Minibinder design against a hydrogenase expression/formation protein

The target was a hydrogenase expression/formation protein from Pseudomonadota, possibly a single domain of it, and the binder was a 79-residue minibinder.

Target sequence: MSSPLIDRLTDELGYPRVTIKTLDAVLHAADNAVLFFTADPANTPEANDVAVVLPELVKHFNGRITPAVVAREDERTLQAMYGFELWPALVFLRKNQYLGTISKIRDWTDYLEQIQGFLDAGPVRPPAPRIPIIPA

Starting binder sequence: SPAEDEIYSVAVNLLIYFRKARELDEEGREELKKKVKEFFKEHGGHHHDHDEDLEEILEQALEGGPEALFEFIIEIFLN

Here is the predicted structure of the unmutated complex.
């Protein structure tokens, strides 16, 4: 499931929708990517808040992060790969390398500090998942 | 800029507050209006000569929900 505000990201703002098959190409098209994991916005309404804020974050970082929306069918597999547990989530990557995750809606300055920190520190190991999250 | 960051921070905080008020009843709507008006007073919006219209415009943005309120604040203060 999706929402009009999430659909706007792909349909109006041109954010690619990423799948497991397209992930590598999307990541290598930019220096740093941010992948947006929405869950079902009917059950996770906070996803709409992040959908409204994400374009402003992309604008603020002025080309240093390139956004994409994760296809719903692949969210659980990619969640397991990056080791986050809370939804919605923004996963930051440098090519195929993990930078960090911001889950749920955050205050503006919190976003700025964390994202700048990810970009400055560079790649780290993703957290190991505490419960297996691989879809059936 | 620092001034733009302050505006974005207020906009995001109001978005979070609105979301947590889940069922935006009359009381919650008045609380949100108070917070936005206090921000206008403290930061001196560019449209002081239209204060009476601000109340009506804000009420219309609140009818549009949290996302409309966010975009209203960005448009008013960053345009």
């Amino acid at each position: 499931m999706s929402s009009p505000l999430i659909d706007r990201l792909t349909d109006e703002l041109g954010y690619p929708r990423v799948t497991i098959k397209t992930l590598d190409a999307v990541l290598h098209a930019a220096d740093n990517a941010v992948l947006f994991f929405t869950a079902d916005p009917a059950n996770t309404p906070e996803a709409n808040d992040v959908a409204v804020v994400l374009p402003e974050l992309v604008k603020h970082f002025n080309g240093r992060i390139t956004p994409a929306v994760v296809a719903r069918e692949d969210e659980r597999t990619l969640q397991a790969m990056y080791g986050f547990e809370l939804w919605p989530a923004l996963v930051f990557l440098r090519k195929n390398q993990y930078l960090g995750t911001i889950s749920k809606i955050r205050d503006w300055t919190d976003y700025l500090e964390q994202i700048q920190g990810f970009l400055d520190a560079g790649p780290v190991r993703p957290p190991a998942p505490r419960i297996p999250i691989i879809p059936a | 800029s620092p001034a733009e960051d302050e505006i974005y921070s207020v906009a995001v905080n109001l978005l979070i507050y609105f979301r947590k008020a889940r069922e935006l009843d009359e009381e919650g709507r008045e609380e949100l209006k108070k917070k936005v008006k206090e921000f206008f007073k403290e930061h001196g919006g560019h449209h002081h000569d239209h204060d009476e219209d601000l109340e009506e415009i804000l009420e219309q943005a609140l009818e549009g929900g949290p996302e409309a309120l966010f975009e209203f604040i960005i448009e008013i203060f960053l345009n």

The site on the target included the helical residues L5, R8, P45, N48, D49, V52, V53, E56, H60, W108 and Y111, along with a loop from I105 to D107. The binder met it with helix 1 (D5, Y8, V12, L15, I16, R19) and helix 4 (E67, F70, E71). All structures and binding outcomes here were computed, and none was measured.

Round 1 combined D5W, Y8W and V12T in helix 1 and came out behind the starting design in the prediction. Binder D5 had hydrogen-bonded to target W108, Y8 had hydrogen-bonded to target E56, and V12 had rested against target D107 and W108. The variant could not be placed reliably, and no single mutation could be blamed.

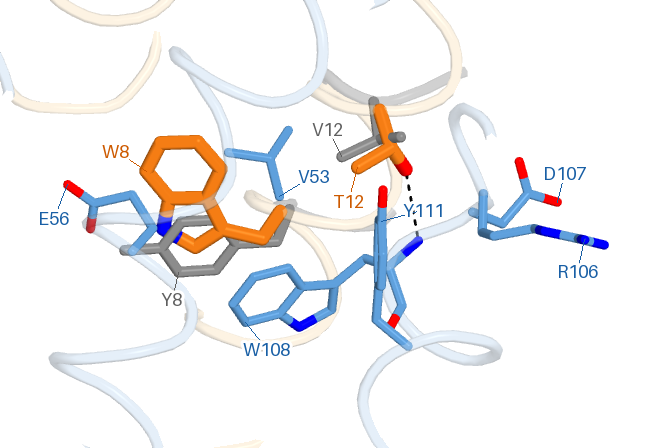
V12T and Y8W near target E56, D107 and W108, with old side chains gray, new ones orange and target residues blue. The close-ups each come from a single predicted structure, whose polar contacts are dashed; some don't hold up in repeat predictions, and the text doesn't count them.

Round 2 tried V12E, which was predicted to diminish binding. The model found no dependable pose. A carboxylate in place of valine would lie beside target D107 and the ring of W108, so charge repulsion and the cost of burying a charge were plausible causes.

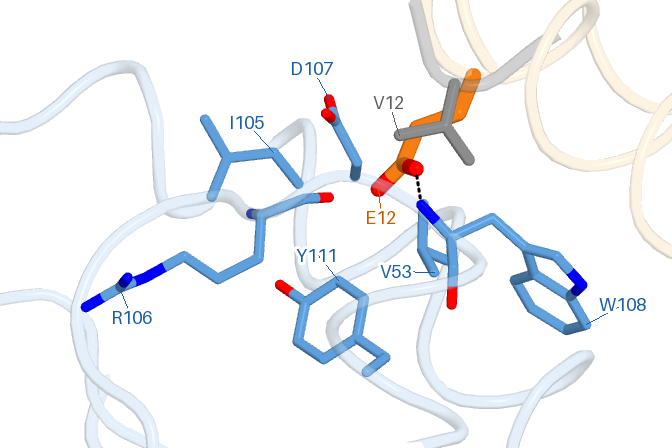
V12E with target I105, D107 and W108.

L15F, in round 3, scored below the start. Binder L15 had packed against target D49, whereas the variant's placement was uncertain. A rigid ring may have fitted this spot less easily than leucine.

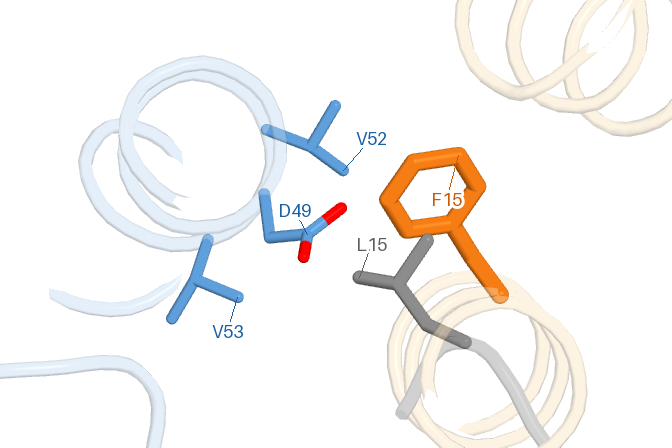
L15F with target D49, V52 and V53.

In round 4, D5F was predicted to destabilize the complex and yielded no trustworthy pose. Phenylalanine cannot make the hydrogen bond that aspartate had made to target W108, which suggested that this position needed a polar group.

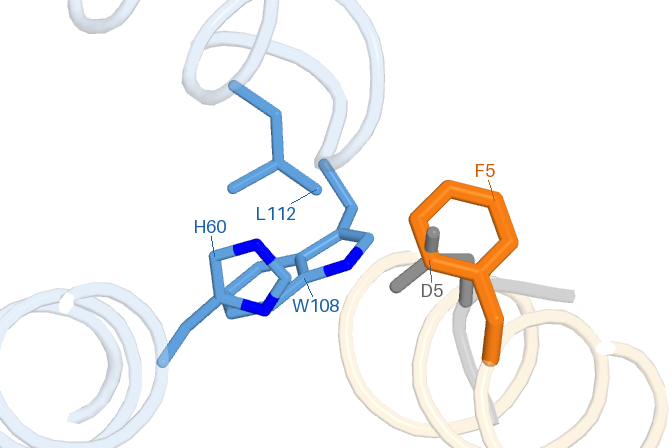
D5F with target H60, W108 and L112.

Round 5 brought together S9A, E67K and F70S and fell behind in the prediction. Binder S9 had only grazed target W108, E67 had lain against target L5 and V52, and F70 had covered target V52, V53 and E56. Losing that ring was a plausible cost, but the mutations were not separated and the new pose was unreliable.

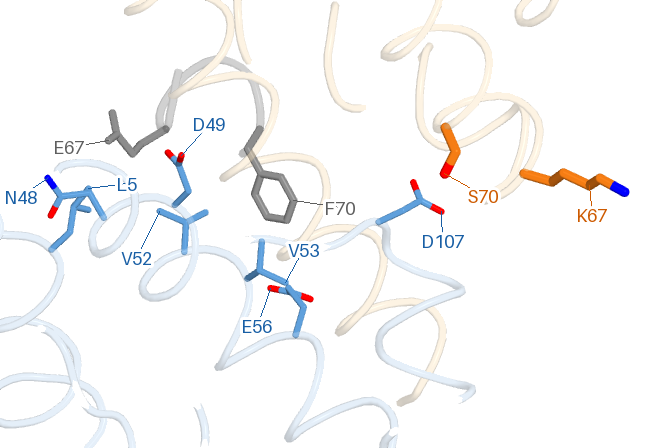
F70S and E67K laid onto the earlier design's pose, with target L5, D49, V52, V53 and E56.

Round 6 introduced A68Y in helix 4, which scored far above the start and became the best design so far. Alanine had made no lasting contact with the target. Tyrosine just brushed target L5, and binder E71 gained packing against target V52. The ring may have helped seat helix 4, though these modest contacts did not fully explain so large a gain.

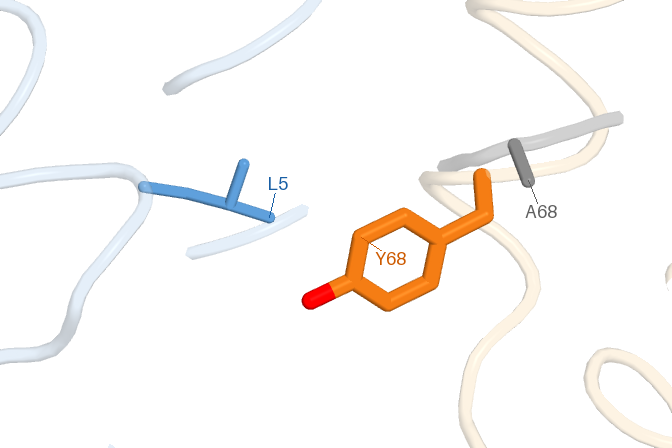
A68Y with target L5.

With Y8R in round 7, the prediction stayed about level with the best design so far, and the mutation was not kept. Arginine replaced tyrosine's hydrogen bond to target E56 with a salt bridge and still packed on target W108. Binder S9, E67 and I74 also gained packing. Either side chain seemed able to offer a polar tip to the acid and a nonpolar surface to the tryptophan.

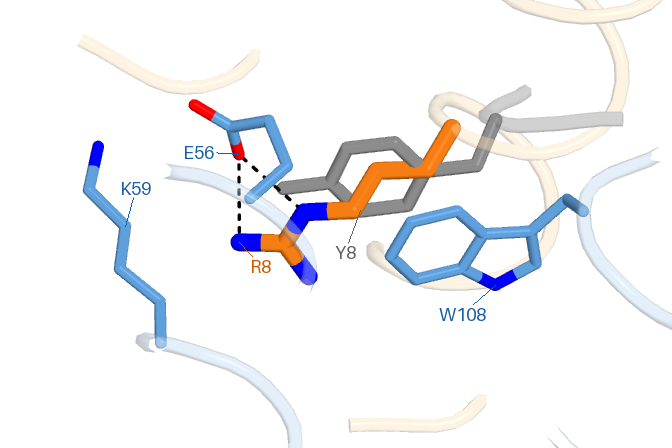
Y8R with target E56, K59 and W108.

I74F, in round 8, was predicted to diminish binding sharply. Binder I74 had been in faint contact with target E56, and the phenylalanine variant had no reliable placement. There may have been too little room for a ring.

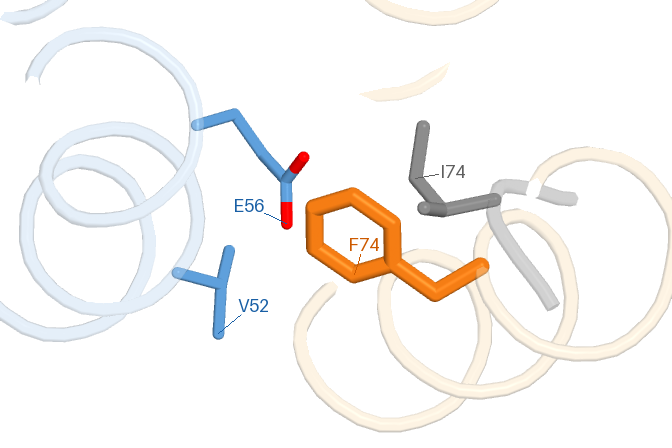
I74F laid onto the earlier design's pose, with target V52 and E56.

Round 9 tested Y8S, which came out far behind in the prediction. Serine still touched target W108 but lost both the hydrogen bond and the packing with target E56. Binder S9 and I74 gained packing, as they had with arginine, so the difference probably lay in the short side chain's failure to reach E56.

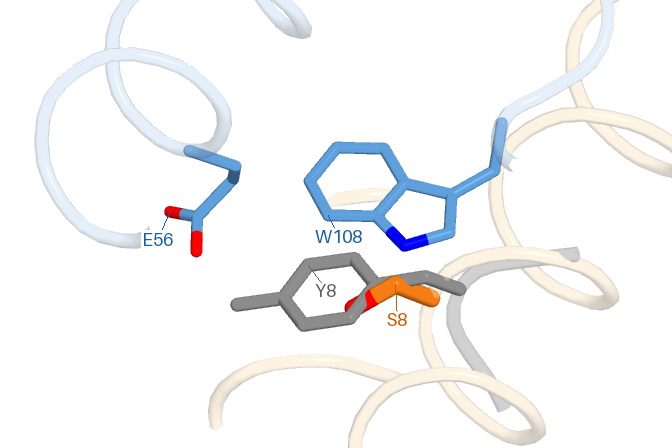
Y8S with target E56 and W108.

In round 10, E67A was predicted to boost binding and was carried forward with A68Y. Glutamate had packed on target L5 and V52 but held its negative charge close to target D49. Alanine packed on target N48 and V52. Relief of the repulsion was the likely benefit, perhaps helped by a smaller side chain.

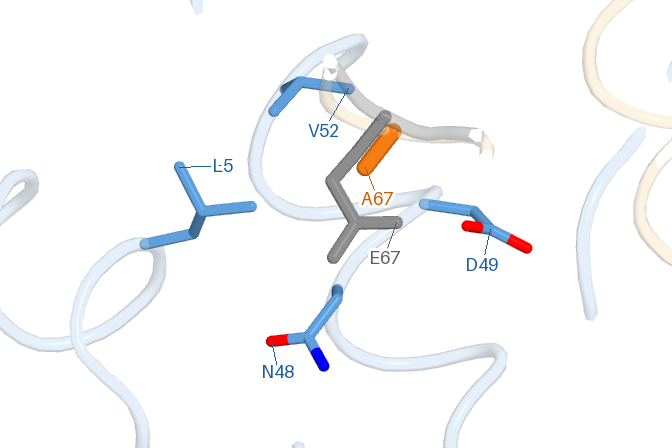
E67A with target L5, N48, D49 and V52.

E71Q, in round 11, left predicted binding essentially unchanged and was not adopted. Glutamine gave up the salt bridge to target R8 while keeping the packing on target V52. That charge pair apparently added little, as is common where water competes for both partners.

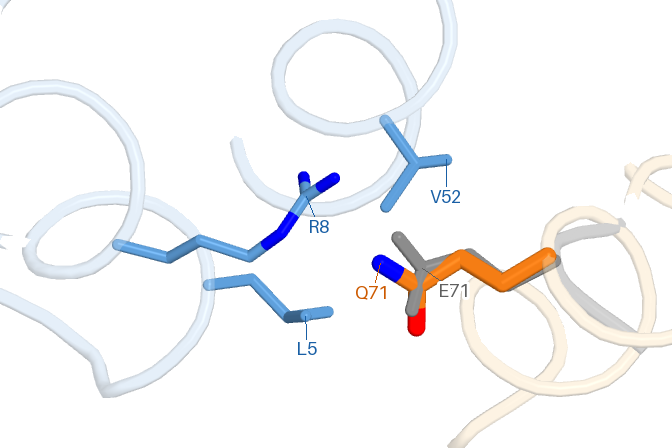
E71Q with target L5, R8 and V52.

Round 12 combined Y8R, V12L and Y17E and scored above the best design so far, so all three were kept. Binder R8 again formed a salt bridge with target E56, and position 17 stayed clear of the target. Where valine had touched only target D107 and W108, leucine also reached V53, I105 and Y111. Binder D5 gained a hydrogen bond to target H60, and S9 and I16 gained packing, while R19 lost a hydrogen bond to the backbone of target P45. Leucine's fuller fit in this largely hydrophobic patch was a plausible explanation, but V12L was never tested alone.

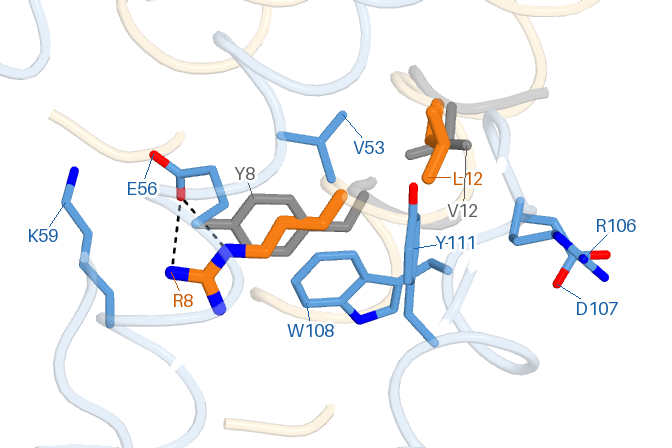
V12L and Y8R with target V53, E56, D107, W108 and Y111.

Round 13 made R19K, P66N and F70I, which together were predicted to destabilize the complex greatly. Lysine kept the salt bridge to target D49, added one to E46, and packed on E46 and I105 instead of P45. Position 66 only skimmed target D49 before and after. Isoleucine at 70 retained target V52 but lost V53 and E56, and binder D5, I16 and A67 each lost packing. The extra salt bridge may have been outweighed by a looser interface, though no mutation was isolated.

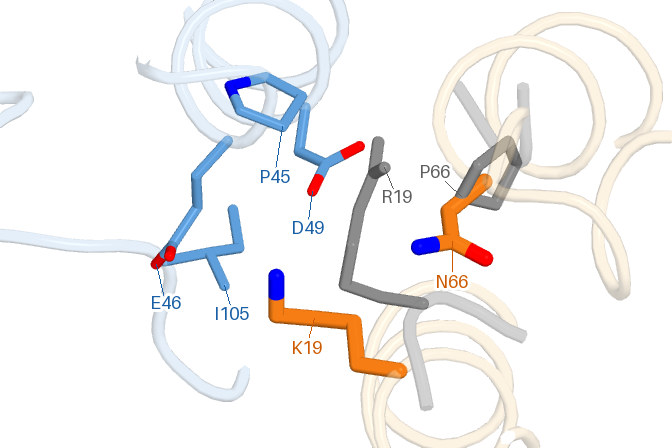
R19K and P66N with target P45, E46, D49 and I105.

P2K, D5N and E71D, in round 14, scored about even with the best design so far and were left out. Position 2 made no lasting contact either way. Asparagine at 5 preserved the hydrogen bonds to target H60 and W108, and aspartate at 71 preserved the contacts with target R8 and V52. Position 5 therefore seemed to need hydrogen bonding more than charge.

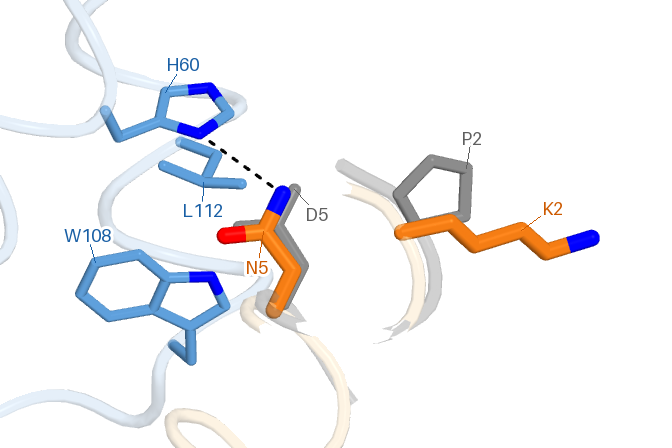
D5N and P2K with target H60, W108 and L112.

In round 15, A67R came out behind in the prediction. Arginine kept target V52 and exchanged N48 for L5 and R8, bringing two positive charges together. Binder L15 and R19 gained packing, but D5 lost its hydrogen bond to target H60, and S9 and I16 lost contacts. With target D49 and R8 both nearby, a long side chain of either charge apparently met repulsion here.

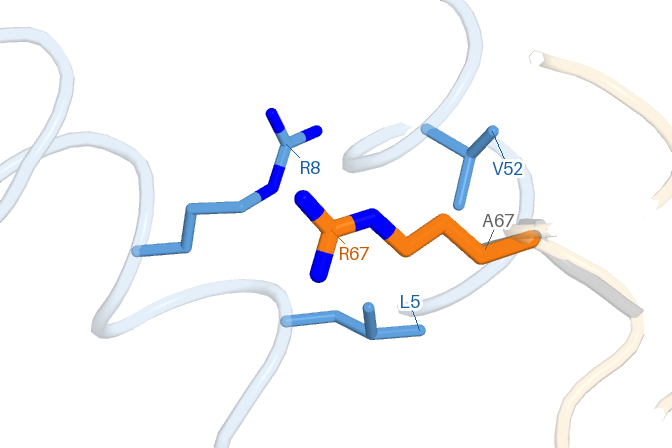
A67R with target L5, R8 and V52, the old binder laid onto the new pose.

Round 16 joined L15F, I16V and E71V and scored far below the best design so far. Phenylalanine added target V53 and I105 to the contact with D49, but the shorter valine at 16 lost its hold on target I105 and D107. Valine at 71 kept target V52 without the salt bridge to R8. Earlier rounds cast more suspicion on L15F than on losing that salt bridge, although the cost could not be divided among the three.

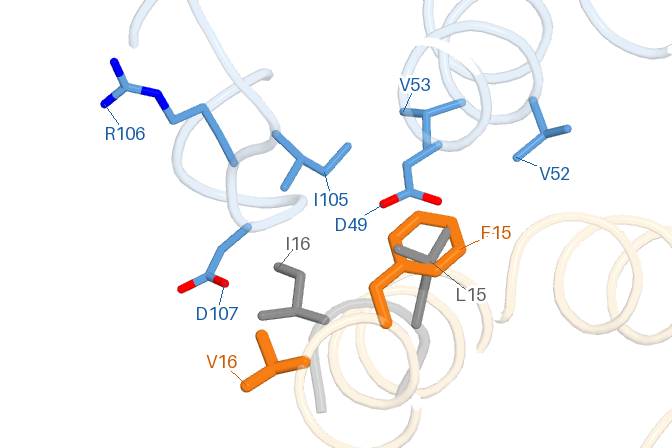
L15F and I16V with target D49, V52, V53, I105 and D107.

The best design overall was the one from round 12, carrying Y8R, V12L, Y17E, E67A and A68Y. It came out far ahead of the start in the prediction, with a confidently modelled interface.

Final binder sequence: SPAEDEIRSVALNLLIEFRKARELDEEGREELKKKVKEFFKEHGGHHHDHDEDLEEILEQALEGGPAYLFEFIIEIFLN

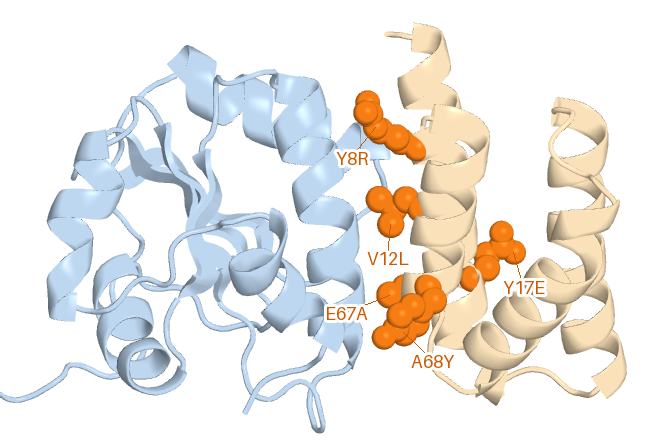
The final complex, with the target pale blue, the binder pale orange and side chains that differ from the start as orange spheres.

On helix 1 of the binder, the predictions favored a small hydrogen-bonding residue at 5, facing target H60 and W108, and tyrosine or arginine at 8, long enough to engage target E56 while lying against W108. The best design had leucine at 12 in the patch around target V53, I105, W108 and Y111, and it retained L15, I16 and R19 against target D49 and the I105 to D107 loop. On helix 4, the predictions favored a small neutral residue at 67 and tyrosine at 68 beside target L5. Both variants that replaced F70, which covered target V52 and V53, scored lower, though each carried other mutations. Position 71 tolerated the loss of its charge. The predictions argued against an acid at 12, a long charged side chain at 67, serine at 8, and phenylalanine at 5, 15 or 74.